# Minibinder replacements at a binding site on MoaD

The target was molybdenum cofactor biosynthesis protein MoaD from Betaproteobacteria, a small sulfur carrier. Its binding site was a partly hydrophobic sheet face, bordered by loops and a helix bearing charged side chains.

Target sequence: MLQIHYMAKLREELDVSNERIDWAGGTVDELLNVLRGRGEPWQSTLSPANVYKVAVNQEIVHDFQAQVAPDAEVAILPPVTGG

The starting design was a 94-residue minibinder that met this site with its second and third helices.

Starting sequence: PGPAEIEQRKKDLVQFGEVEAGIEMAKKILKALSLKSPIQDWKELSSFIDSLIEDADYLSNVLKDLEPEAEQMYLILIQYQIKAEKAIQELAAQ

The predicted pose of the binder on its target:
């Protein structure tokens, strides 16, 4: 089971702090697309127009083509608003 | 660099020190709280940690020479938040 934590304002926008999902493996981008496929509020909250920070197993992922194992622990954080 | 960029960097370095102090404070509060503590104390800690995460994320983007340090602060704060959210979830289940 993949463990996902939603940080900061994402918790409010999605009305969930964490969850476990069945995940066969794939890239960070593929994971984000699976979450967006749930529809609203996921599709707009996790819009691909934004750049998110993602940590996988306590490491910041800079390349969203990086693999996410089926039993990984993932944290998703909202983009920094431009300043 | 111009005067505005120098002043902005000075402000960002002050904020970096404030995030460092905030991490130490969050660590102390985490050690002091327990499942006997009021859930509101845990929620206040969670909100404080969220504000520090946002600051560290900003600093990692604007202080390139300190990016590794800001990313480490960010990762530490994520772990503190996971612990705080777990405690909130357990207390809410009581």
């Amino acid at each position: 089971m993949l463990q996902i934590h939603y940080m900061a304002k994402l918790r409010e926008e999605l009305d969930v702090s964490n969850e476990r999902i069945d995940w066969a493996g794939g890239t960070v981008d593929e994971l984000l697309n699976v979450l967006r496929g749930r529809g609203e509020p996921w599709q707009s909250t996790l819009s691909p127009a934004n750049v998110y920070k993602v940590a996988v197993n306590q490491e910041i992922v800079h390349d969203f083509q990086a693999q996410v194992a089926p039993d990984a622990e993932v944290a998703i954080l909202p983009p920094v608003t431009g300043g | 660099p111009g005067p505005a960029e120098i002043e902005q960097r000075k402000k960002d370095l002050v904020q970096f020190g404030e995030v460092e102090a905030g991490i130490e404070m969050a660590k102390k509060i985490l050690k002091a709280l327990s499942l006997k503590s009021p859930i509101q104390d845990w929620k206040e800690l969670s909100s404080f940690i969220d504000s520090l995460i946002e600051d560290a994320d900003y600093l990692s983007n604007v202080l390139k020479d300190l990016e590794p340090e800001a990313e480490q602060m960010y990762l530490i704060l994520i772990q503190y938040q996971i612990k705080a959210e777990k405690a909130i979830q357990e207390l809410a289940a009581q």

All structures were predicted, and every statement about binding rests on a computed assessment of their interfaces, not on measurement. Each candidate was made from, and compared with, the working design, meaning the best design up to that point. Replacements always refer to the binder.

## The sheet face and its charged borders

The first candidate was Asp50Tyr/Asn61Tyr/Gln81Phe. On helix 2, Asp50 had rested against target Ala8 and formed a salt bridge with target Arg11, while Asn61 only grazed target Lys53 and Val80. On helix 3, Gln81 had lain against target Met7. Predicted binding was weaker, and the binder could not be placed reliably. The loss of the salt bridge or the added aromatic bulk may have been responsible.

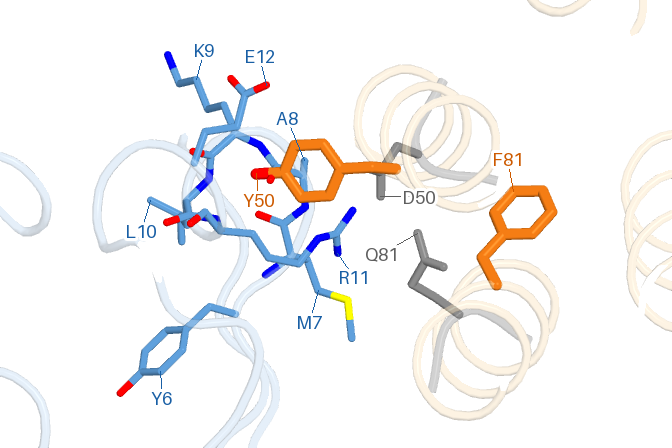
Asp50Tyr and Gln81Phe are overlaid on the earlier pose near target Met7, Ala8 and Arg11, with old side chains in gray, new ones in orange and target residues in blue. Only one of the repeated predictions is pictured each time, with dashes for its possible hydrogen bonds; the text goes by what most predictions agree on, which may be fewer bonds.

Leu75Lys changed a helix 3 leucine that sat against target Ile60. The replacement was computed to be unfavorable and gave no dependable model of the complex. A charged amine is probably a poor substitute for leucine beside a hydrophobic side chain.

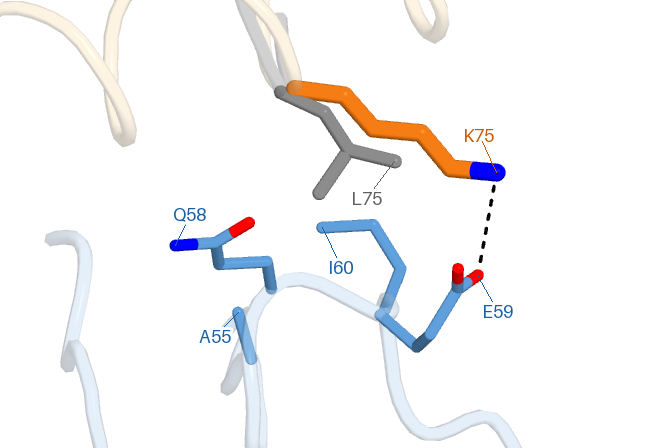
Leu75Lys is shown with target Ala55, Gln58, Glu59 and Ile60.

One turn earlier, Glu71Tyr replaced a glutamate in light contact with target Ile60 and His62. Predicted affinity decreased, and the binding geometry was uncertain. Those light contacts explained little, although the negative charge may have helped near target Lys53.

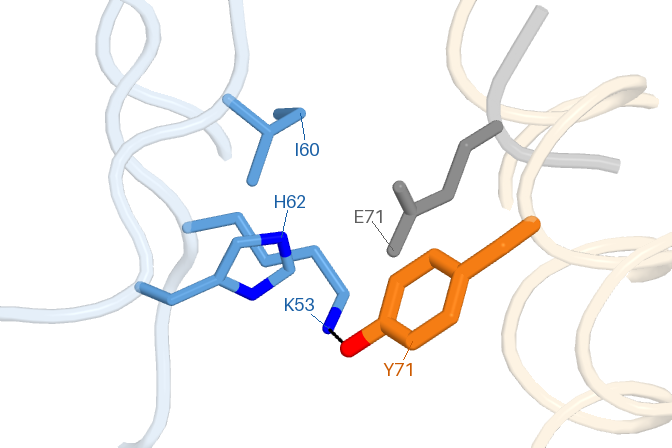
Glu71Tyr is shown beside target Lys53, Ile60 and His62.

Ile82Arg altered the helix 3 residue that leaned on target His5, in the sheet. It was predicted to weaken binding. No trustworthy contacts emerged, but a compact nonpolar side chain plausibly covers the histidine ring better than a long, charged one.

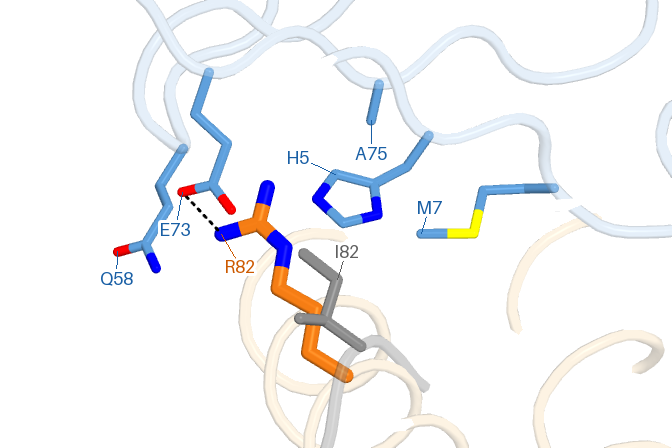
Ile82Arg appears with target His5, Met7, Gln58, Glu73 and Ala75.

Asp50Gln/Tyr74Trp/Ile82Arg changed the binder's partners for target Arg11 and His5, along with a helix 3 tyrosine lying among target Lys53, Ile60 and Leu77. The combination was computed to be unfavorable, with no well-defined placement. Ile82Arg had already done poorly alone, so the effects of the neutral glutamine and the larger ring remained unknown.

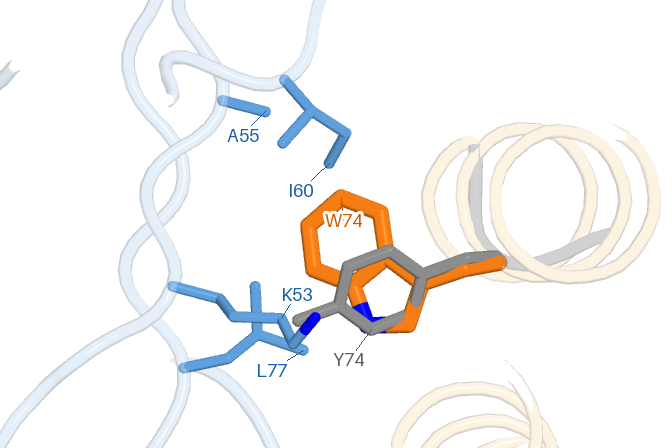
Tyr74Trp is overlaid on the earlier pose among target Lys53, Ala55, Ile60 and Leu77.

Next came Ser46Thr/Leu75Pro/Ile78Thr. Ser46 on helix 2 had brushed target Arg11, while on helix 3 Leu75 had met target Ile60 and Ile78 had covered target Met7 and Leu77. Predicted affinity fell, and the complex was not modelled with confidence. Proline tends to disrupt a helix, and threonine brings a hydroxyl to a nonpolar patch, so either could have contributed.

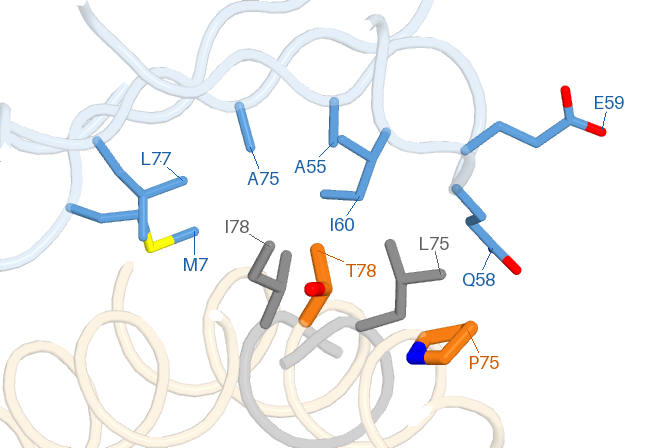
Leu75Pro and Ile78Thr are superimposed on the earlier pose near target Met7, Ile60 and Leu77.

Glu71Trp/Leu75Met/Gln81His ran along helix 3, where Glu71 had skimmed target Ile60 and His62, Leu75 had contacted target Ile60, and Gln81 had contacted target Met7. Modelled binding was weaker, and the interface was left unresolved. Methionine preserved hydrophobic character, but no single replacement could be blamed or cleared.

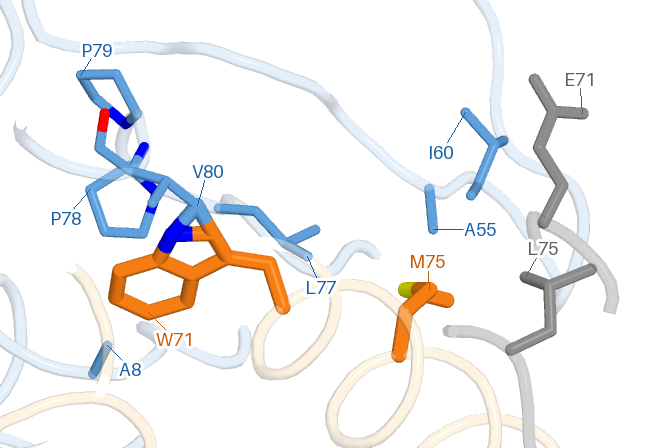
Leu75Met and Glu71Trp are shown with target residues including Ala55, Ile60, Leu77 and Val80.

Glu85Ile replaced a glutamate late in helix 3 that lay along target Arg11 and paired with its charge. On this background, predicted affinity decreased. The binder's position was uncertain, but the missing salt bridge was a likely cause.

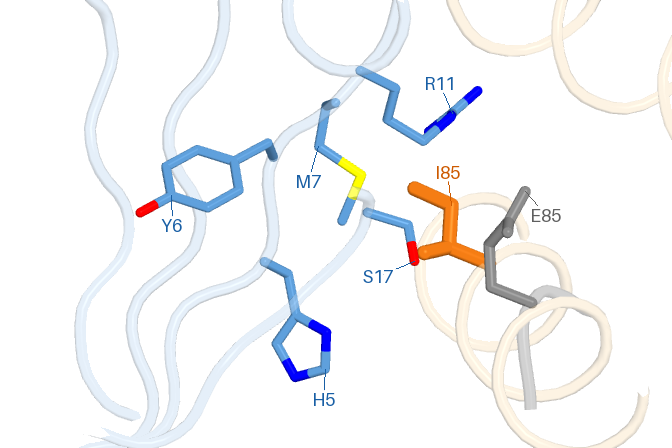
Glu85Ile is overlaid on the earlier pose near target Met7, Arg11 and Ser17.

Leu75Asn put a small amide in place of the leucine facing target Ile60. It was predicted to weaken binding and yielded no reliable arrangement. Together with the lysine result, this suggested that the position needed nonpolar surface.

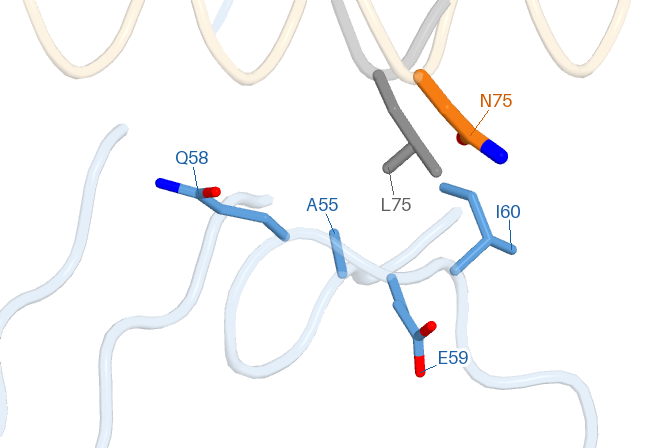
Leu75Asn is shown opposite target Ala55, Gln58, Glu59 and Ile60.

## The periphery of the interface

Glu44Lys reversed the charge of a helix 2 residue that had no consistent contact with the target. Predicted binding was stronger, and this candidate became the working design. Lys44 made no lasting contact either, but binder Glu71 gained a hydrogen bond to target His62. The local contacts did not explain the gain, though reducing the binder's net negative charge may have eased repulsion from the acidic target.

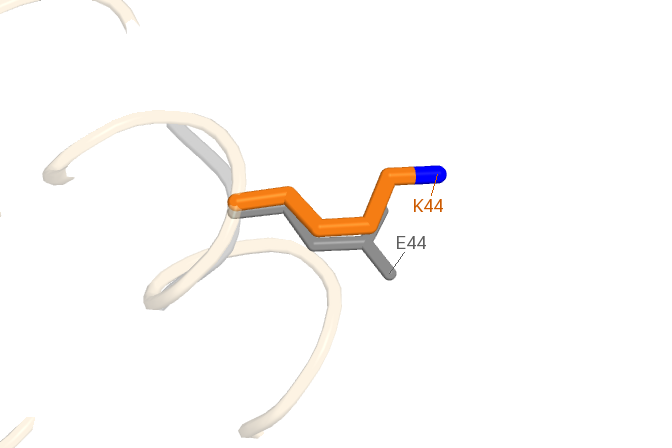
Glu44Lys is shown with no target residue close enough to be drawn.

Asn61Ser/Glu67His/Glu85Asp followed. In the working design, Asn61 was hydrogen-bonded to target Lys53, Glu67 on helix 3 just reached target His62, and Glu85 lay against target Arg11 in a salt bridge. Predicted affinity decreased. Ser61 and His67 made no stable contacts, while Asp85 kept the salt bridge without the packing. Binder Ser60 also lost its hydrogen bond to target Lys53. Shorter side chains probably thinned the polar contacts at both ends of the site.

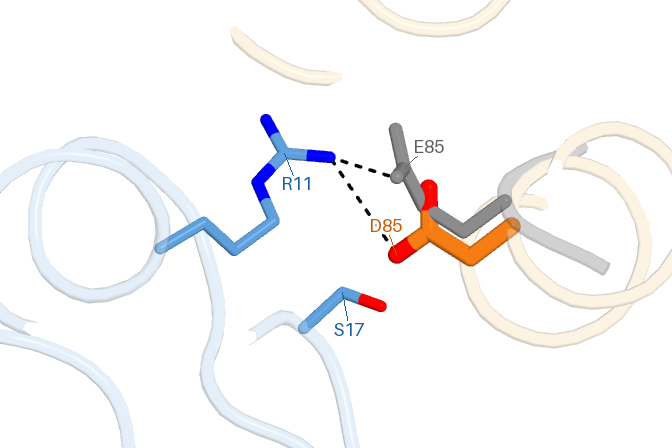
Glu85Asp is shown with target Arg11 and Ser17.

Asn61Tyr alone exchanged the amide bonded to target Lys53 for an aromatic ring. Predicted binding was essentially unchanged, and the replacement was not kept. Tyr61 found no regular partner, which suggested that the asparagine's hydrogen bond was worth little.

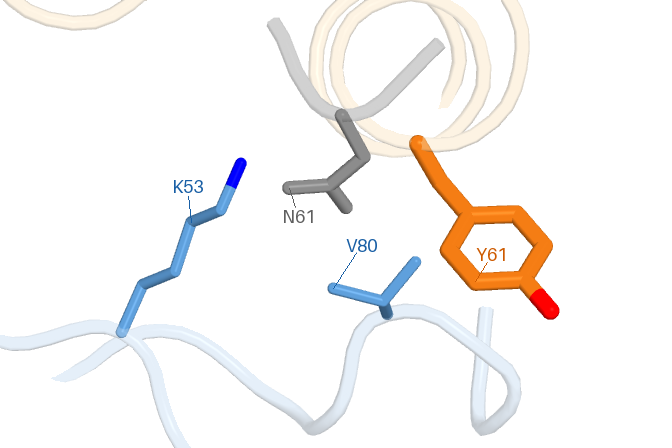
Asn61Tyr appears near target Lys53 and Val80.

## The hydrophobic center and its flanks

Gln81Trp enlarged the helix 3 residue that rested on target Met7. Predicted affinity decreased sharply, and no credible placement remained. The indole was probably too bulky for this spot, consistent with the earlier candidates that carried phenylalanine or histidine here.

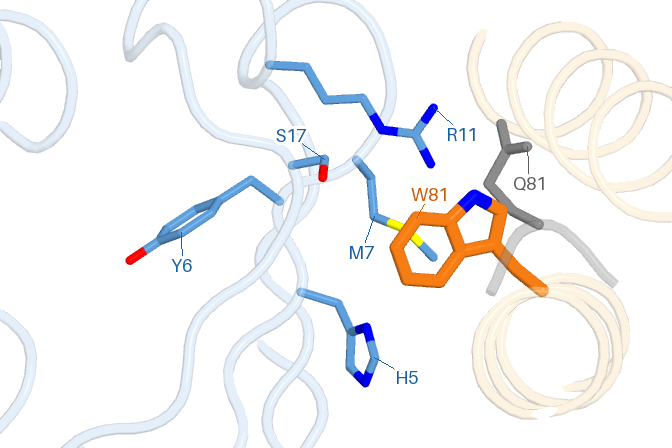
Gln81Trp is shown with target His5, Tyr6, Met7, Arg11 and Ser17.

Tyr74Ile replaced the ring that contacted target Lys53, Ile60 and Leu77 with a smaller, branched side chain. Predicted binding was much stronger, and the replacement joined Glu44Lys in the working design. Of those contacts, Ile74 retained only target Lys53, while target Leu77 switched partners from binder Ile78 to binder Ile53. The smaller residue may have let the two helices settle more comfortably on the sheet, even though it touched less itself.

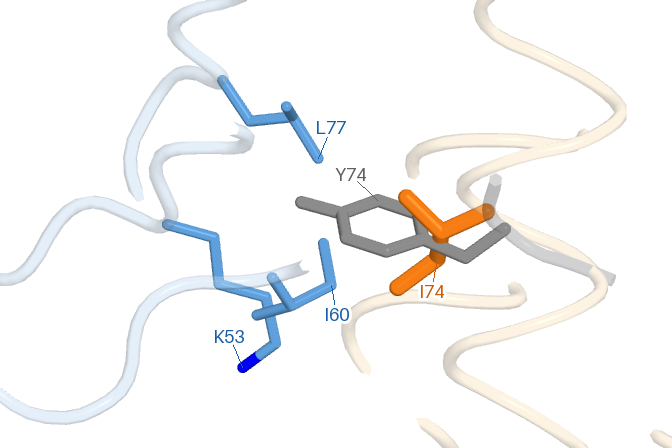
Tyr74Ile is shown among target Lys53, Ile60 and Leu77.

Asp50Trp/Glu67Thr/Glu85Asp changed three acidic residues. Asp50 had touched target Ala8, both Asp50 and Glu85 had paired with target Arg11, and Glu67 had grazed target His62. The set was computed to be strongly unfavorable. Trp50 spread over target Met7, Ala8, Leu77 and Pro78, Thr67 had no persistent contact, and Asp85 kept only its salt bridge. Binder Glu54 reached target Val80, and target Leu77 returned from binder Ile53 to Ile78. Binder Ser60 and Asn61 both lost hydrogen bonds to target Lys53. The added packing apparently failed to repay the lost polar contacts, including the Asp50 salt bridge.

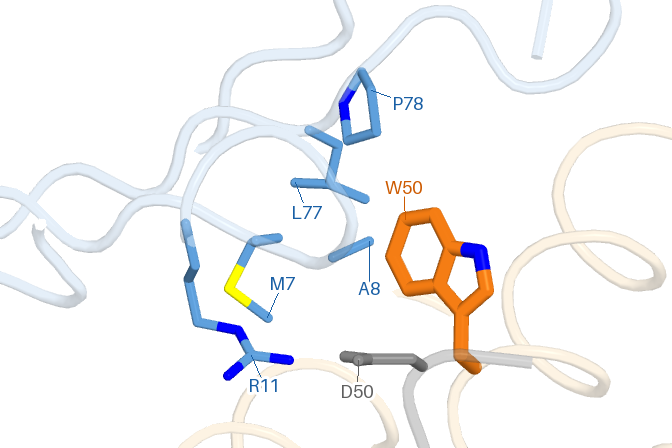
Asp50Trp is shown with target Met7, Ala8, Arg11, Leu77 and Pro78.

Ile74Ala/Ile78Trp/Gln89Leu was confined to helix 3. Ile74 had contacted target Lys53, Ile78 had covered target Met7 and Ala75, and Gln89 had formed a hydrogen bond with target Asn18. Modelled binding was far weaker, with no dependable geometry. A gap at alanine, crowding by tryptophan and the lost hydrogen bond were all possible causes.

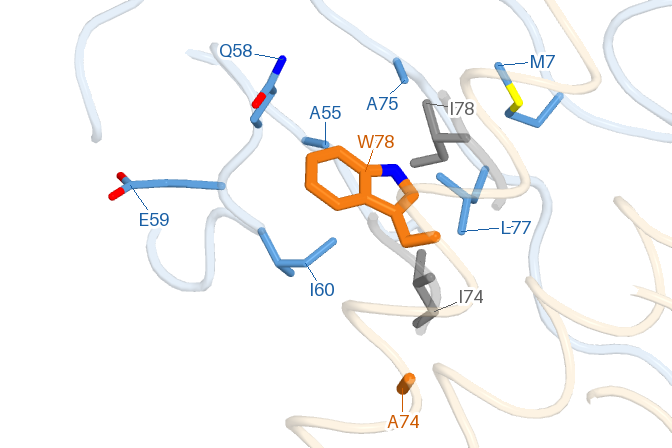
Ile78Trp and Ile74Ala are overlaid on the earlier pose near target Met7, Ile60, Ala75 and Leu77.

Asp57Val/Asn61Tyr/Glu85Ile made three polar positions more hydrophobic. Asp57 on helix 2 had lain against target Lys53 and Val80, forming a salt bridge with the lysine. Asn61 had been hydrogen-bonded to that lysine, and Glu85 had paired with target Arg11. Predicted affinity increased, and all three replacements entered the working design.

Val57 nestled against target Leu77 and Val80, Tyr61 covered target Val51, Lys53 and Val80, and Ile85 stayed against target Arg11. At target Ala8, binder Asp50 gained a hydrogen bond to the backbone and binder Glu54 added packing. Binder Ile53 moved from target Leu77 to Met7, while binder Ser60 and Ile74 lost their contacts with target Lys53. Asn61Tyr alone had been neutral and Glu85Ile alone unfavorable, both on earlier designs. Valine and tyrosine may have formed a joint nonpolar patch, but the individual contributions were not isolated.

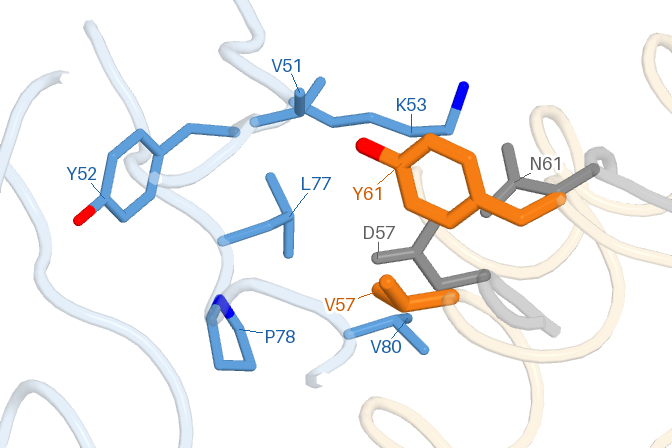
Asp57Val and Asn61Tyr are shown with target residues including Val51, Lys53, Leu77 and Val80.

Glu71Arg reversed the charge of a residue that by now formed a salt bridge with target Lys53, lay against target Ile60 and was hydrogen-bonded to target His62. It was predicted to weaken binding greatly, and the binder could no longer be positioned with confidence. Arginine probably turned the attraction to the lysine into repulsion.

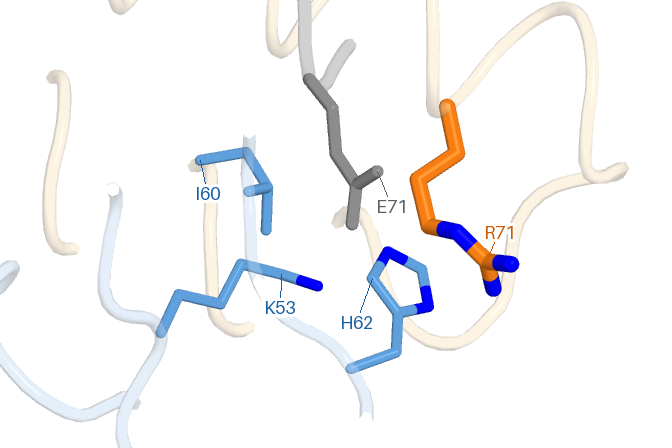
Glu71Arg is overlaid on the earlier pose beside target Lys53, Ile60 and His62.

## The interface as a whole

The best design overall carried Glu44Lys/Asp57Val/Asn61Tyr/Tyr74Ile/Glu85Ile, and its predicted binding was far stronger than that of the starting design.

Final sequence: PGPAEIEQRKKDLVQFGEVEAGIEMAKKILKALSLKSPIQDWKKLSSFIDSLIEDAVYLSYVLKDLEPEAEQMILILIQYQIKAIKAIQELAAQ

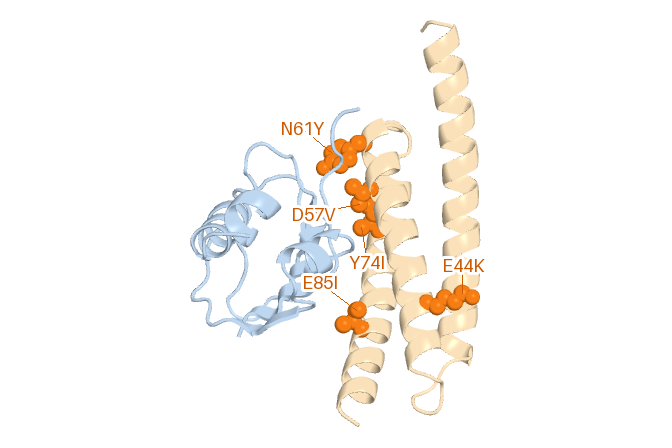
The whole final complex is shown with the target in pale blue, the binder in pale orange and the side chains that differ from the start as orange spheres.

The final interface was modelled with confidence. Over the sheet, the predictions favored medium-sized aliphatic side chains on the binder: Ile53 on target Met7, Ile74 on target Leu77, Leu75 along target Gln58 to Ile60, Ile78 across target Met7, Ala75 and Leu77, and Ile82 on target His5. Binder Val57 and Tyr61 extended this surface to target Val80, and were favored as a set with Ile85 against target Arg11.

At the borders, the predictions favored acidic partners for the target's basic residues. Binder Asp50 held target Arg11 and the Ala8 backbone, despite the nearby like charge of target Glu12. Binder Glu67 and Glu71 paired with target Lys53, and Glu71 also bonded to target His62. Away from the contact surface, lysine was preferred to glutamate at binder position 44.

The predictions disfavored polar or charged residues at binder position 75, arginine at 82, tryptophan in place of Gln81 beside target Met7, and removal of the acid at 71. Every candidate that replaced Asp50 or Ile78 also had weaker predicted binding, although those replacements always came with others. Overall, the models favored a compact hydrophobic center flanked by complementary charges, with large aromatic rings kept out of the middle.